# Fitting an antibody to a response regulator receiver domain

How do we cover a surface where acids, amides and hydrophobic side chains sit side by side? Hydrophobic groups gain from being buried, while polar groups need something in return for the water they lose. That is the problem posed by a largely helical site on our target, a bacterial response regulator receiver domain-containing protein. All structures and outcomes here come from computation, so they are plausible but untested by experiment.

The target: MVQAPTLLLIDDDADDQEIFSIALQNISTLIRFVISDNCKEALEKLTKDKMFKPDFIFLDLNMPGMSGSQCLAEIKKQKRLKHIPVIIYTTSSGQRDKEETKKLGANYFLTKPTDINKLITILKKILSGEEKFVEAQ

The starting antibody Fv: VH: EVQLVQSGAEVKKPGSSVKVSCKASGGTFRKSAISWVRQAPGQGLEWMGGIFLLLDLLNYAQKFQGRVTITADESTSTAYMELSSLRSEDTAVYYCARLPFAGDTFPIWGQGTLVTVSS VL: NFMLTQPHSVSESPGKTVTISCTRSSGNILNSPVYWYQQRPGSAPTTVIYRANKRPSGVPDRFSGSIDSSSNSASLTISGLKTEDEADYYCQSLEFLILLSVFGGGTKLTVL

Backbone model:
Amino acid sequence: MVQAPTLLLIDDDADDQEIFSIALQNISTLIRFVISDNCKEALEKLTKDKMFKPDFIFLDLNMPGMSGSQCLAEIKKQKRLKHIPVIIYTTSSGQRDKEETKKLGANYFLTKPTDINKLITILKKILSGEEKFVEAQ
Amino acid sequence: EVQLVQSGAEVKKPGSSVKVSCKASGGTFRKSAISWVRQAPGQGLEWMGGIFLLLDLLNYAQKFQGRVTITADESTSTAYMELSSLRSEDTAVYYCARLPFAGDTFPIWGQGTLVTVSS
Amino acid sequence: NFMLTQPHSVSESPGKTVTISCTRSSGNILNSPVYWYQQRPGSAPTTVIYRANKRPSGVPDRFSGSIDSSSNSASLTISGLKTEDEADYYCQSLEFLILLSVFGGGTKLTVL
Repeated sequence: MVQAPTLLLIDDDADDQEIFSIALQNISTLIRFVISDNCKEALEKLTKDKMFKPDFIFLDLNMPGMSGSQCLAEIKKQKRLKHIPVIIYTTSSGQRDKEETKKLGANYFLTKPTDINKLITILKKILSGEEKFVEAQ
Repeated sequence: EVQLVQSGAEVKKPGSSVKVSCKASGGTFRKSAISWVRQAPGQGLEWMGGIFLLLDLLNYAQKFQGRVTITADESTSTAYMELSSLRSEDTAVYYCARLPFAGDTFPIWGQGTLVTVSS
Repeated sequence: NFMLTQPHSVSESPGKTVTISCTRSSGNILNSPVYWYQQRPGSAPTTVIYRANKRPSGVPDRFSGSIDSSSNSASLTISGLKTEDEADYYCQSLEFLILLSVFGGGTKLTVL
């Protein structure tokens, strides 16, 4: 089904990290994923190891230190990284956050589902490459 | 480093119950599924049930439904498996196993608890 | 509910390669975590492969895991066989969201 993609999750919440990991395992056991607790750590991984090329970045907005919006902007500034799809993955559902992150170059805005089966369904669509998750401004 | 330490071996009479404990060291107890698996002499691994506190999940293998009770105490990082109405066929080594999913971690097994059921 | 089928036994000479299969009877094997365990006599199982193809630290790189979705099966491959590899090997698949777990029947590996 899914070719062995690599996903990067940037999220400081340990429970959300575990739920995300469980969801991926229920999609395909071959998926490789990397978790960073904060943007500084994630940017270090992305910039220092040229062999590290995630197919998708999932980014929480609500993190201590550098905010998710700031992180998105930093990722999109870099020529090598700006083309990696960035999916906002956050508890926020506010229109302002959706508009701001879209302007910064986010490919999709996903409010964290309360139901892990919904998360699995949405992740399957994202990983299959369905273009309907990419919105025009 | 995570380790699972189980309670000691037990000898039981038919019709009685046994409760095996599984204490996890290392601070990820609620974030892992704790499974209970038994192995009769010369036989393969047989899943009995499991508990996963993070998602509030608890399930038992159909074969053991009604005889097995799995509980956990997060404050002591200890899971328990109780098997009632023991028969000689329940003589086995009982294992707990932890199945974490976050990061680069893998399943860890307890040392096993021999339960012998004899008259 | 599903079953995992393994060969009862396999044997091979030191230095050679063996592959142990694990076939799932229903449901897609890719949609659930797949684990492989080694068990020596008198000992608890230990993980040699997790998440289908990953090795714990300390497990030699001659152990590898793979999935063949077309046959709905997983495989454990052990190359450069050593006498210490003689053990029982079990696969496991888990429907994690309902905590339903199934073990294969086990494969006895003999190194002659």

H: and L: mark the antibody's heavy and light chains, and target residues have no prefix. Numbering is sequential along each chain. Each step is built on, and compared with, the best design so far, which we call the parent.

## The heavy-chain loops along the helix

We begin with H:L54->Y and H:G103->V, which together are predicted to destabilize the complex. In the parent, H:L54 of CDR-H2 rests against D15 and E18, while H:G103 of CDR-H3 grazes the strand residues F33 and I35. Both mutations add bulk, so crowding is possible, but the variant cannot be placed reliably on the target.

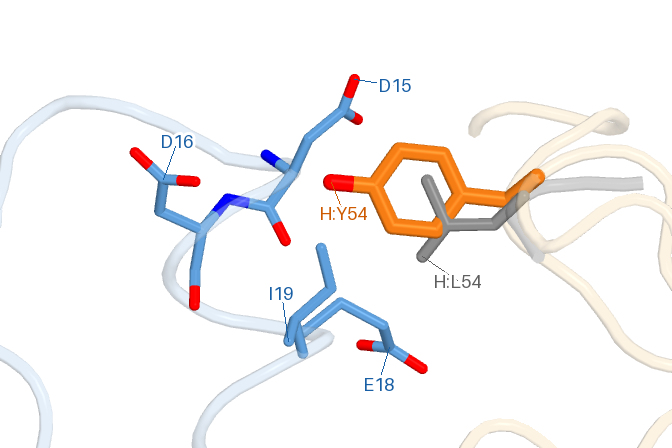
H:L54->Y is overlaid on the parent's pose near D15, E18 and I19, with the old side chain gray, the new one orange and target residues blue. The close-ups each come from a single predicted structure, whose polar contacts are dashed; the text follows the consensus of the predictions, so the two can differ.

Next, H:F101->N with H:G103->M gives a poorer predicted binder. H:F101 normally lays its ring against I22 and Q25 and makes a backbone hydrogen bond to E18. A small, polar asparagine probably cannot replace that packing, although the new arrangement is uncertain and the methionine may share the blame.

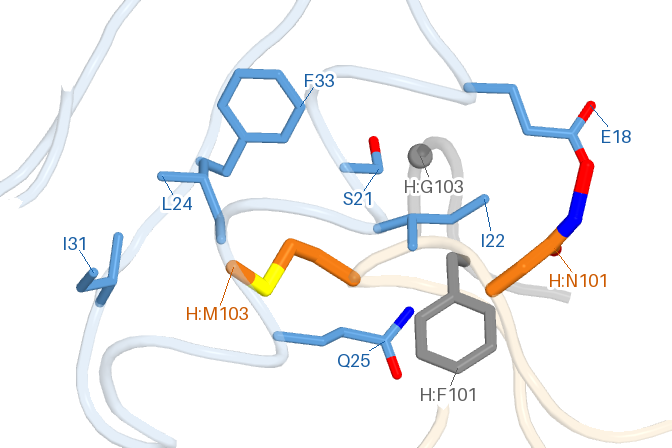
H:F101->N and H:G103->M are shown with E18, I22, Q25 and F33.

## The two flanks and the center

With H:R30->K and L:L97->F, predicted affinity decreases. On one flank of the parent, H:R30 forms a salt bridge with D15; on the other, L:L97 nestles against N26, I116 and I120. Charge and hydrophobicity are preserved, which suggests that shape matters, but we have no dependable structure to tell us where.

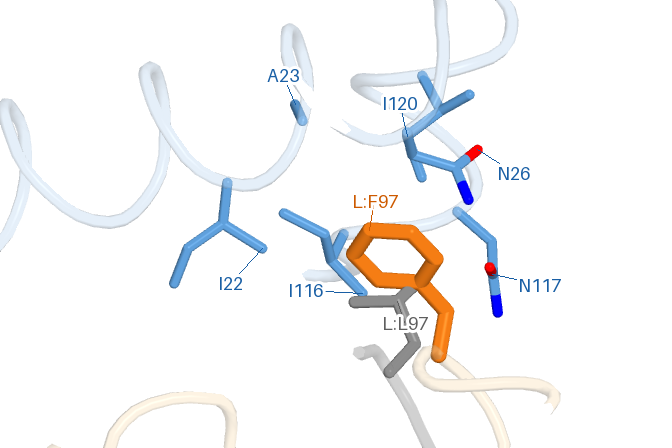
L:L97->F is shown among I22, N26, I116 and I120.

H:A102->L, on its own, is expected to reduce affinity. The alanine lies against E18 and hydrogen-bonds to it through the backbone. The leucine's contacts are unresolved, but a backbone held that close may leave little room for a larger side chain.

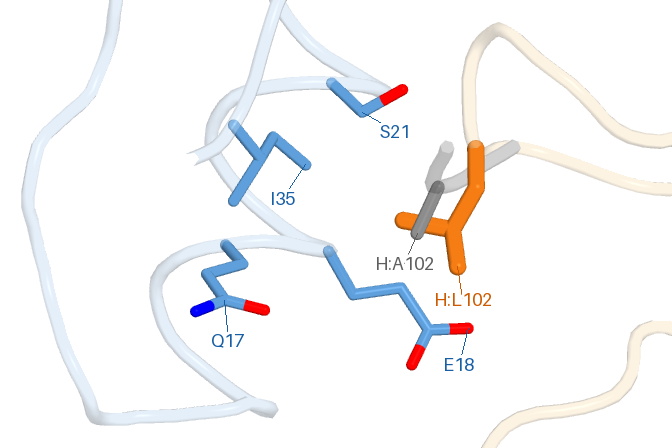
H:A102->L appears beside Q17, E18, S21 and I35.

For L:L97->T, the predicted effect is negative. We cannot locate the threonine with confidence, but it is shorter and more polar than leucine, and would presumably cover the helical residues I116 and I120 less well.

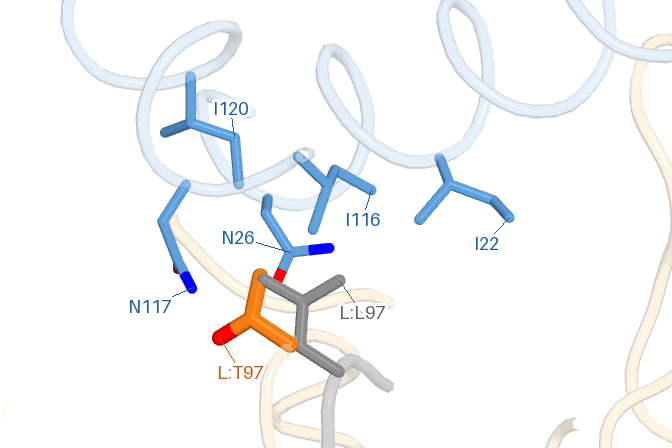
L:L97->T appears with N26, I116 and I120.

Pairing H:L55->V with L:N31->T is predicted to destabilize the complex. In the parent, H:L55 leans on I22, and L:N31 only brushes Q25, N26 and I27. Valine may be too short to reach I22, though two mutations and an uncertain pose make that a guess.

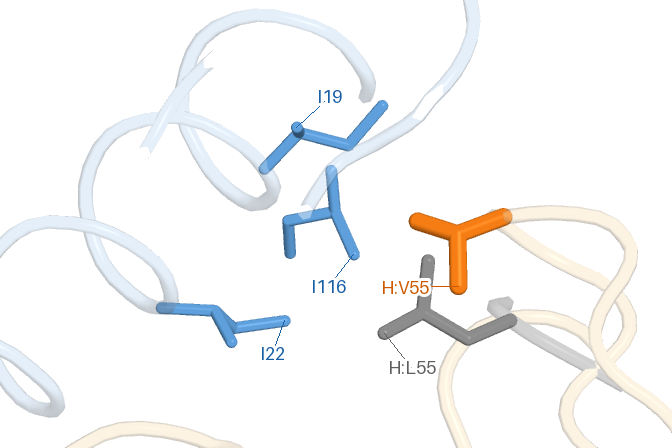
H:L55->V is drawn with I19, I22 and I116.

H:F52->R and H:L54->F together make a poorer predicted binder. H:F52 is another partner of I22, so arginine would bring charge to a hydrophobic contact, while H:F54 would put a rigid ring where leucine meets D15 and E18. Either could be costly, and no trustworthy pose emerges to separate them.

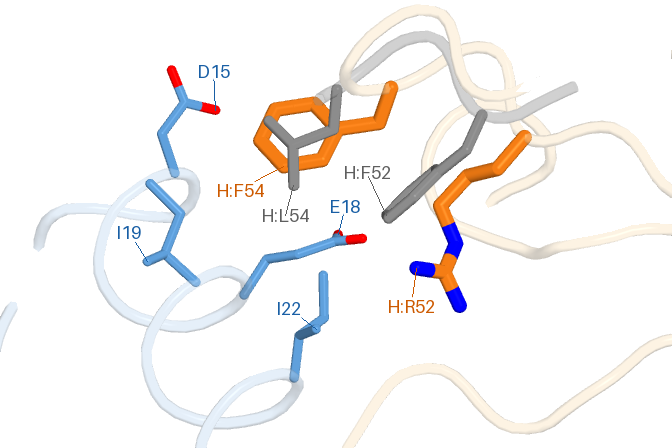
H:F52->R and H:L54->F are drawn with D15, E18, I19 and I22.

## CDR-L1 and the acidic patch

L:P33->N is expected to reduce affinity. The proline makes only glancing contact with Q25 and T29, and the variant's placement is unclear, so contacts do not explain the result. Proline's restricted backbone may help shape CDR-L1.

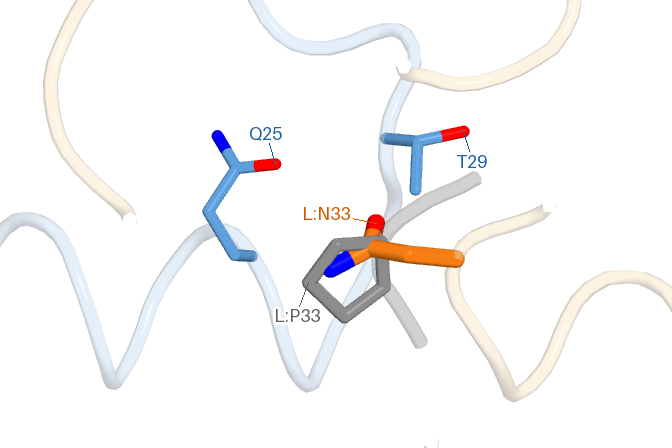
L:P33->N is shown next to Q25 and T29.

With H:P100->R and L:N31->T, predicted affinity increases greatly, and this variant becomes the parent. H:P100 scarcely reaches E18, whereas the arginine packs against it and forms a salt bridge. L:T31 stays as loosely engaged with Q25, N26 and I27 as the asparagine it replaces. Giving the E18 carboxylate a positive partner is the likelier explanation, although this step does not isolate either mutation.

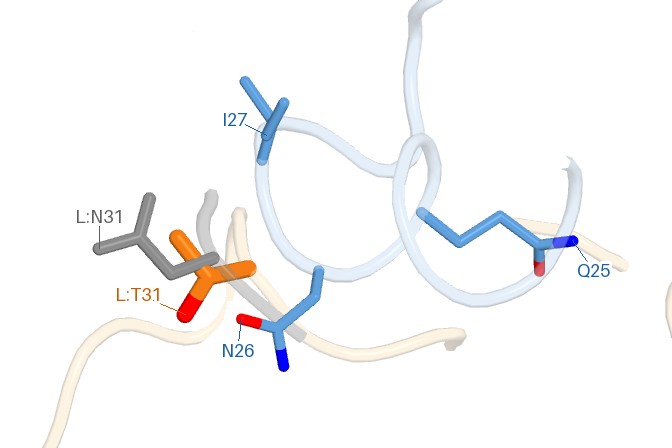
L:N31->T is shown alongside Q25, N26 and I27.

H:K31->R is predicted to stabilize the complex, and we carry it forward. The lysine in CDR-H1 lies against A14 and E18. Arginine keeps both contacts and adds packing and a salt bridge with D15. Since the charge is unchanged, the gain probably comes from the reach and hydrogen-bonding geometry of the guanidinium group.

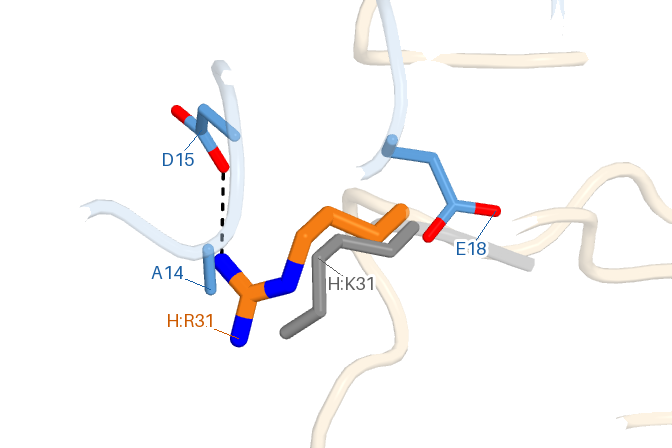
H:K31->R appears with A14, D15 and E18.

## CDR-L3 and the target's isoleucines

L:L97->W leaves predicted affinity about the same, so the parent stays. Tryptophan trades the leucine's contacts with N26, I116 and I120 for packing against N117. Elsewhere, H:L54 loses its packing with I19, and H:R100 its packing with E18. A large hydrophobic residue thus seems tolerable in this parent, without offering an advantage.

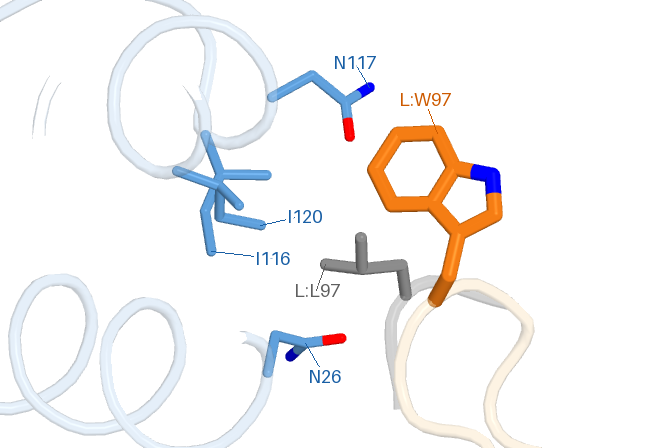
L:L97->W is drawn among N26, I116, N117 and I120.

L:F96->I yields a better predicted binder and becomes part of the parent. Both side chains rest on I22, and two packing contacts disappear elsewhere: H:L54 with I19, and L:L97 with I120. The contacts therefore do not explain the gain. Perhaps the smaller, branched side chain fits more comfortably among the other residues surrounding I22.

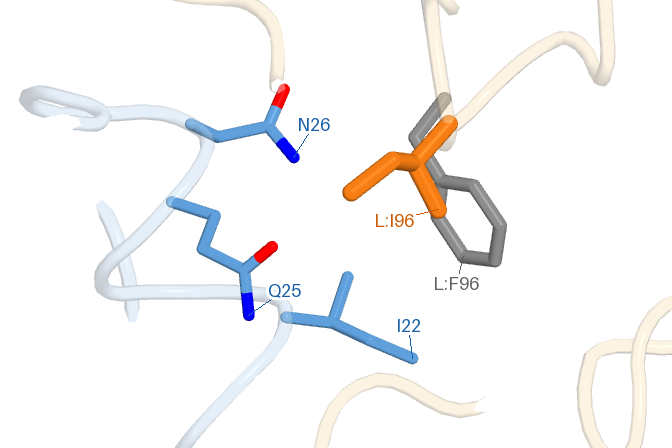
L:F96->I is drawn beside I22, Q25 and N26.

## CDR-H3 and the neighboring light-chain rim

For H:R100->A with H:G103->S, the predicted effect is negative. Alanine gives up the salt bridge and hardly meets E18, and H:R31 also stops packing against that glutamate. Serine makes no persistent contact where glycine skims S21, F33 and I35. This supports the value of pairing E18 with a positive charge, but the serine may contribute to the loss.

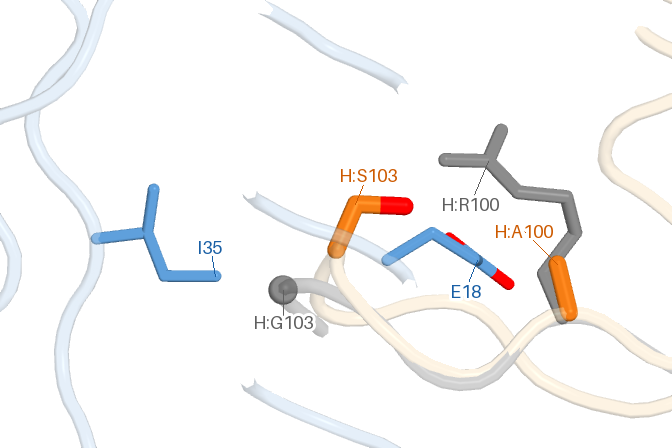
H:R100->A and H:G103->S are shown with E18 and I35.

With H:F101->E, predicted affinity decreases sharply. The parent's phenylalanine packs against I22 and Q25, with backbone hydrogen bonds to E18 and Q25. Glutamate keeps the bond to E18 and lies against S21 and I22, but loses both links to Q25. New packing of H:L54 with I19 and L:P33 with Q25 does not compensate. We are probably paying twice, by removing a ring and by placing a negative charge near both I22 and the acidic E18.

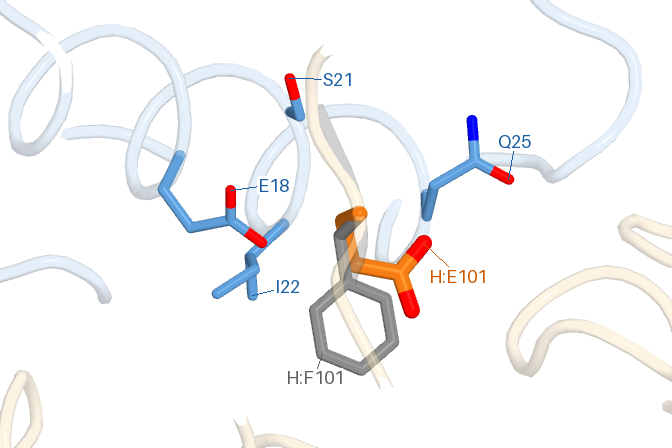
H:F101->E appears among E18, S21, I22 and Q25.

L:L30->E is roughly neutral for predicted affinity, and we keep the leucine. Both versions touch the target's L30 and form a backbone-to-backbone hydrogen bond with T29. Glutamate adds packing and a hydrogen bond with S28, while L:P33 settles against Q25. This target loop may be held mainly through the backbone, with the extra bond merely repaying the cost of taking glutamate out of water.

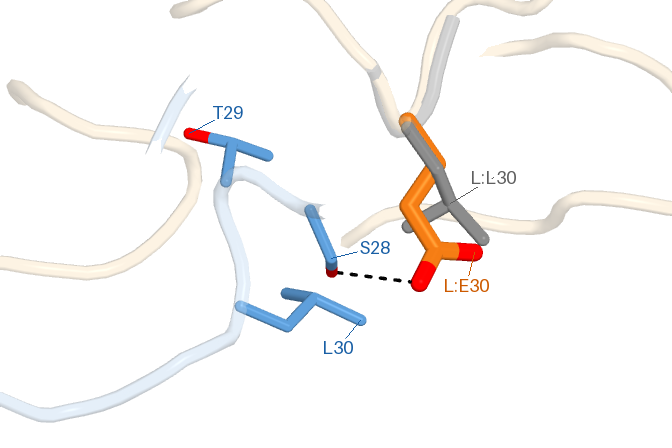
L:L30->E is shown with the target's S28, T29 and L30.

L:R51->V makes little difference to predicted affinity and is not retained. Arginine in CDR-L2 lies against Q25 and F33, whereas valine meets Q25 and T29. Nearby, L:L30 gains a backbone hydrogen bond to T29, L:T31 packs against N26, and L:P33 against T29. This arginine has no salt bridge with the target to lose, which may be why it is replaceable.

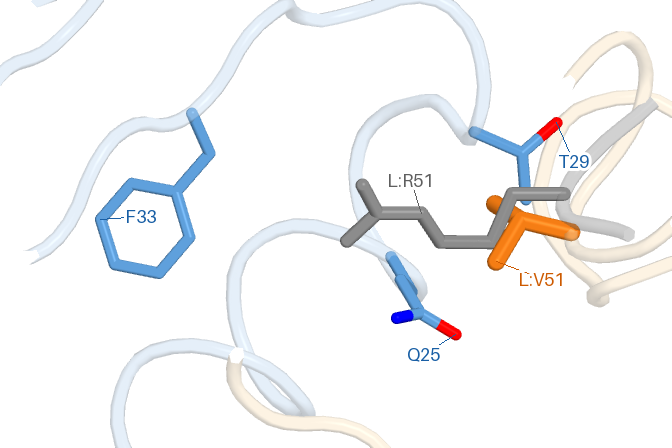
L:R51->V is drawn with Q25, T29 and F33.

H:F101->H is expected to reduce affinity, so the parent stands. Histidine keeps the backbone bond to E18, adds another hydrogen bond to it, and packs against E18, S21 and I22. However, it lets go of Q25, which L:P33 now contacts. H:R31 and H:R100 both lose their packing with E18, and the H:R100 salt bridge breaks. The polar ring may be competing for E18, gaining a hydrogen bond at the expense of a more valuable interaction.

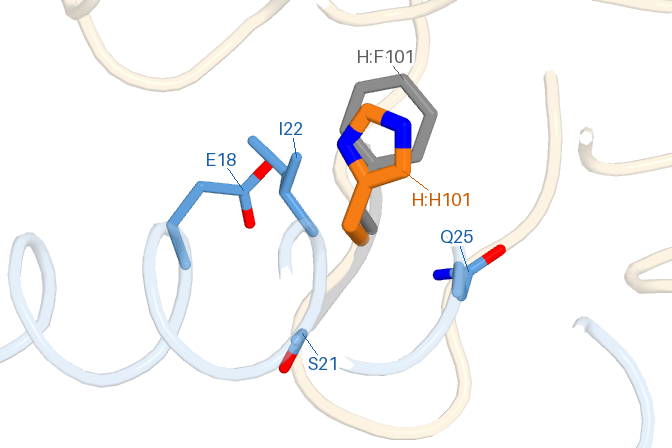
H:F101->H is shown beside E18, S21, I22 and Q25.

## The interface as a whole

The best design carries H:K31->R, H:P100->R, L:N31->T and L:F96->I. It is a far better predicted binder than the starting antibody, and its interface is modelled with confidence.

Its sequence: VH: EVQLVQSGAEVKKPGSSVKVSCKASGGTFRRSAISWVRQAPGQGLEWMGGIFLLLDLLNYAQKFQGRVTITADESTSTAYMELSSLRSEDTAVYYCARLRFAGDTFPIWGQGTLVTVSS VL: NFMLTQPHSVSESPGKTVTISCTRSSGNILTSPVYWYQQRPGSAPTTVIYRANKRPSGVPDRFSGSIDSSSNSASLTISGLKTEDEADYYCQSLEILILLSVFGGGTKLTVL

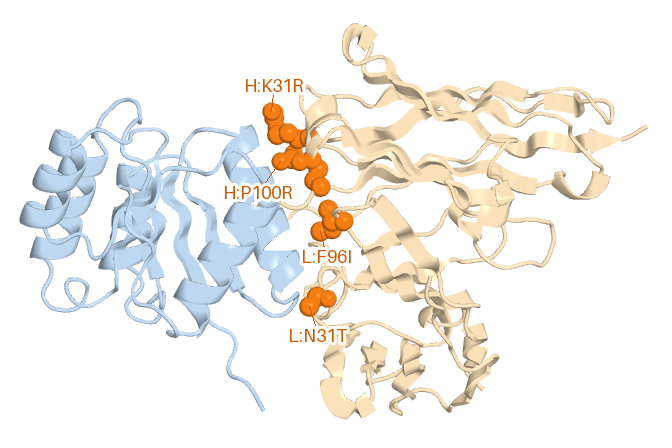
The whole complex is shown with the target pale blue, the antibody pale orange and the side chains that differ from the start as orange spheres.

So what does this target want? At the acidic patch, the predictions favor arginines: H:R30 and H:R31 for D15, and H:R100 for E18. Around I22, they favor a hydrophobic enclosure of H:F52, H:L55, H:F101 and L:I96, with H:F101 also holding Q25. They prefer a sizeable hydrophobic residue at L:97, where leucine suffices, and tolerate quite different chemistry at L:30 and L:51.

The predictions argue against polar replacements for H:F101, above all an acidic one, against extra bulk at H:A102, and against giving up L:P33. Keeping H:L54 and H:G103 also looks prudent, although for these, as for H:R30, H:F52, H:L55 and H:R100, the evidence comes only from paired mutations. Overall, the favored binder meets the acids with arginine and keeps the neighboring isoleucine surrounded by nonpolar side chains.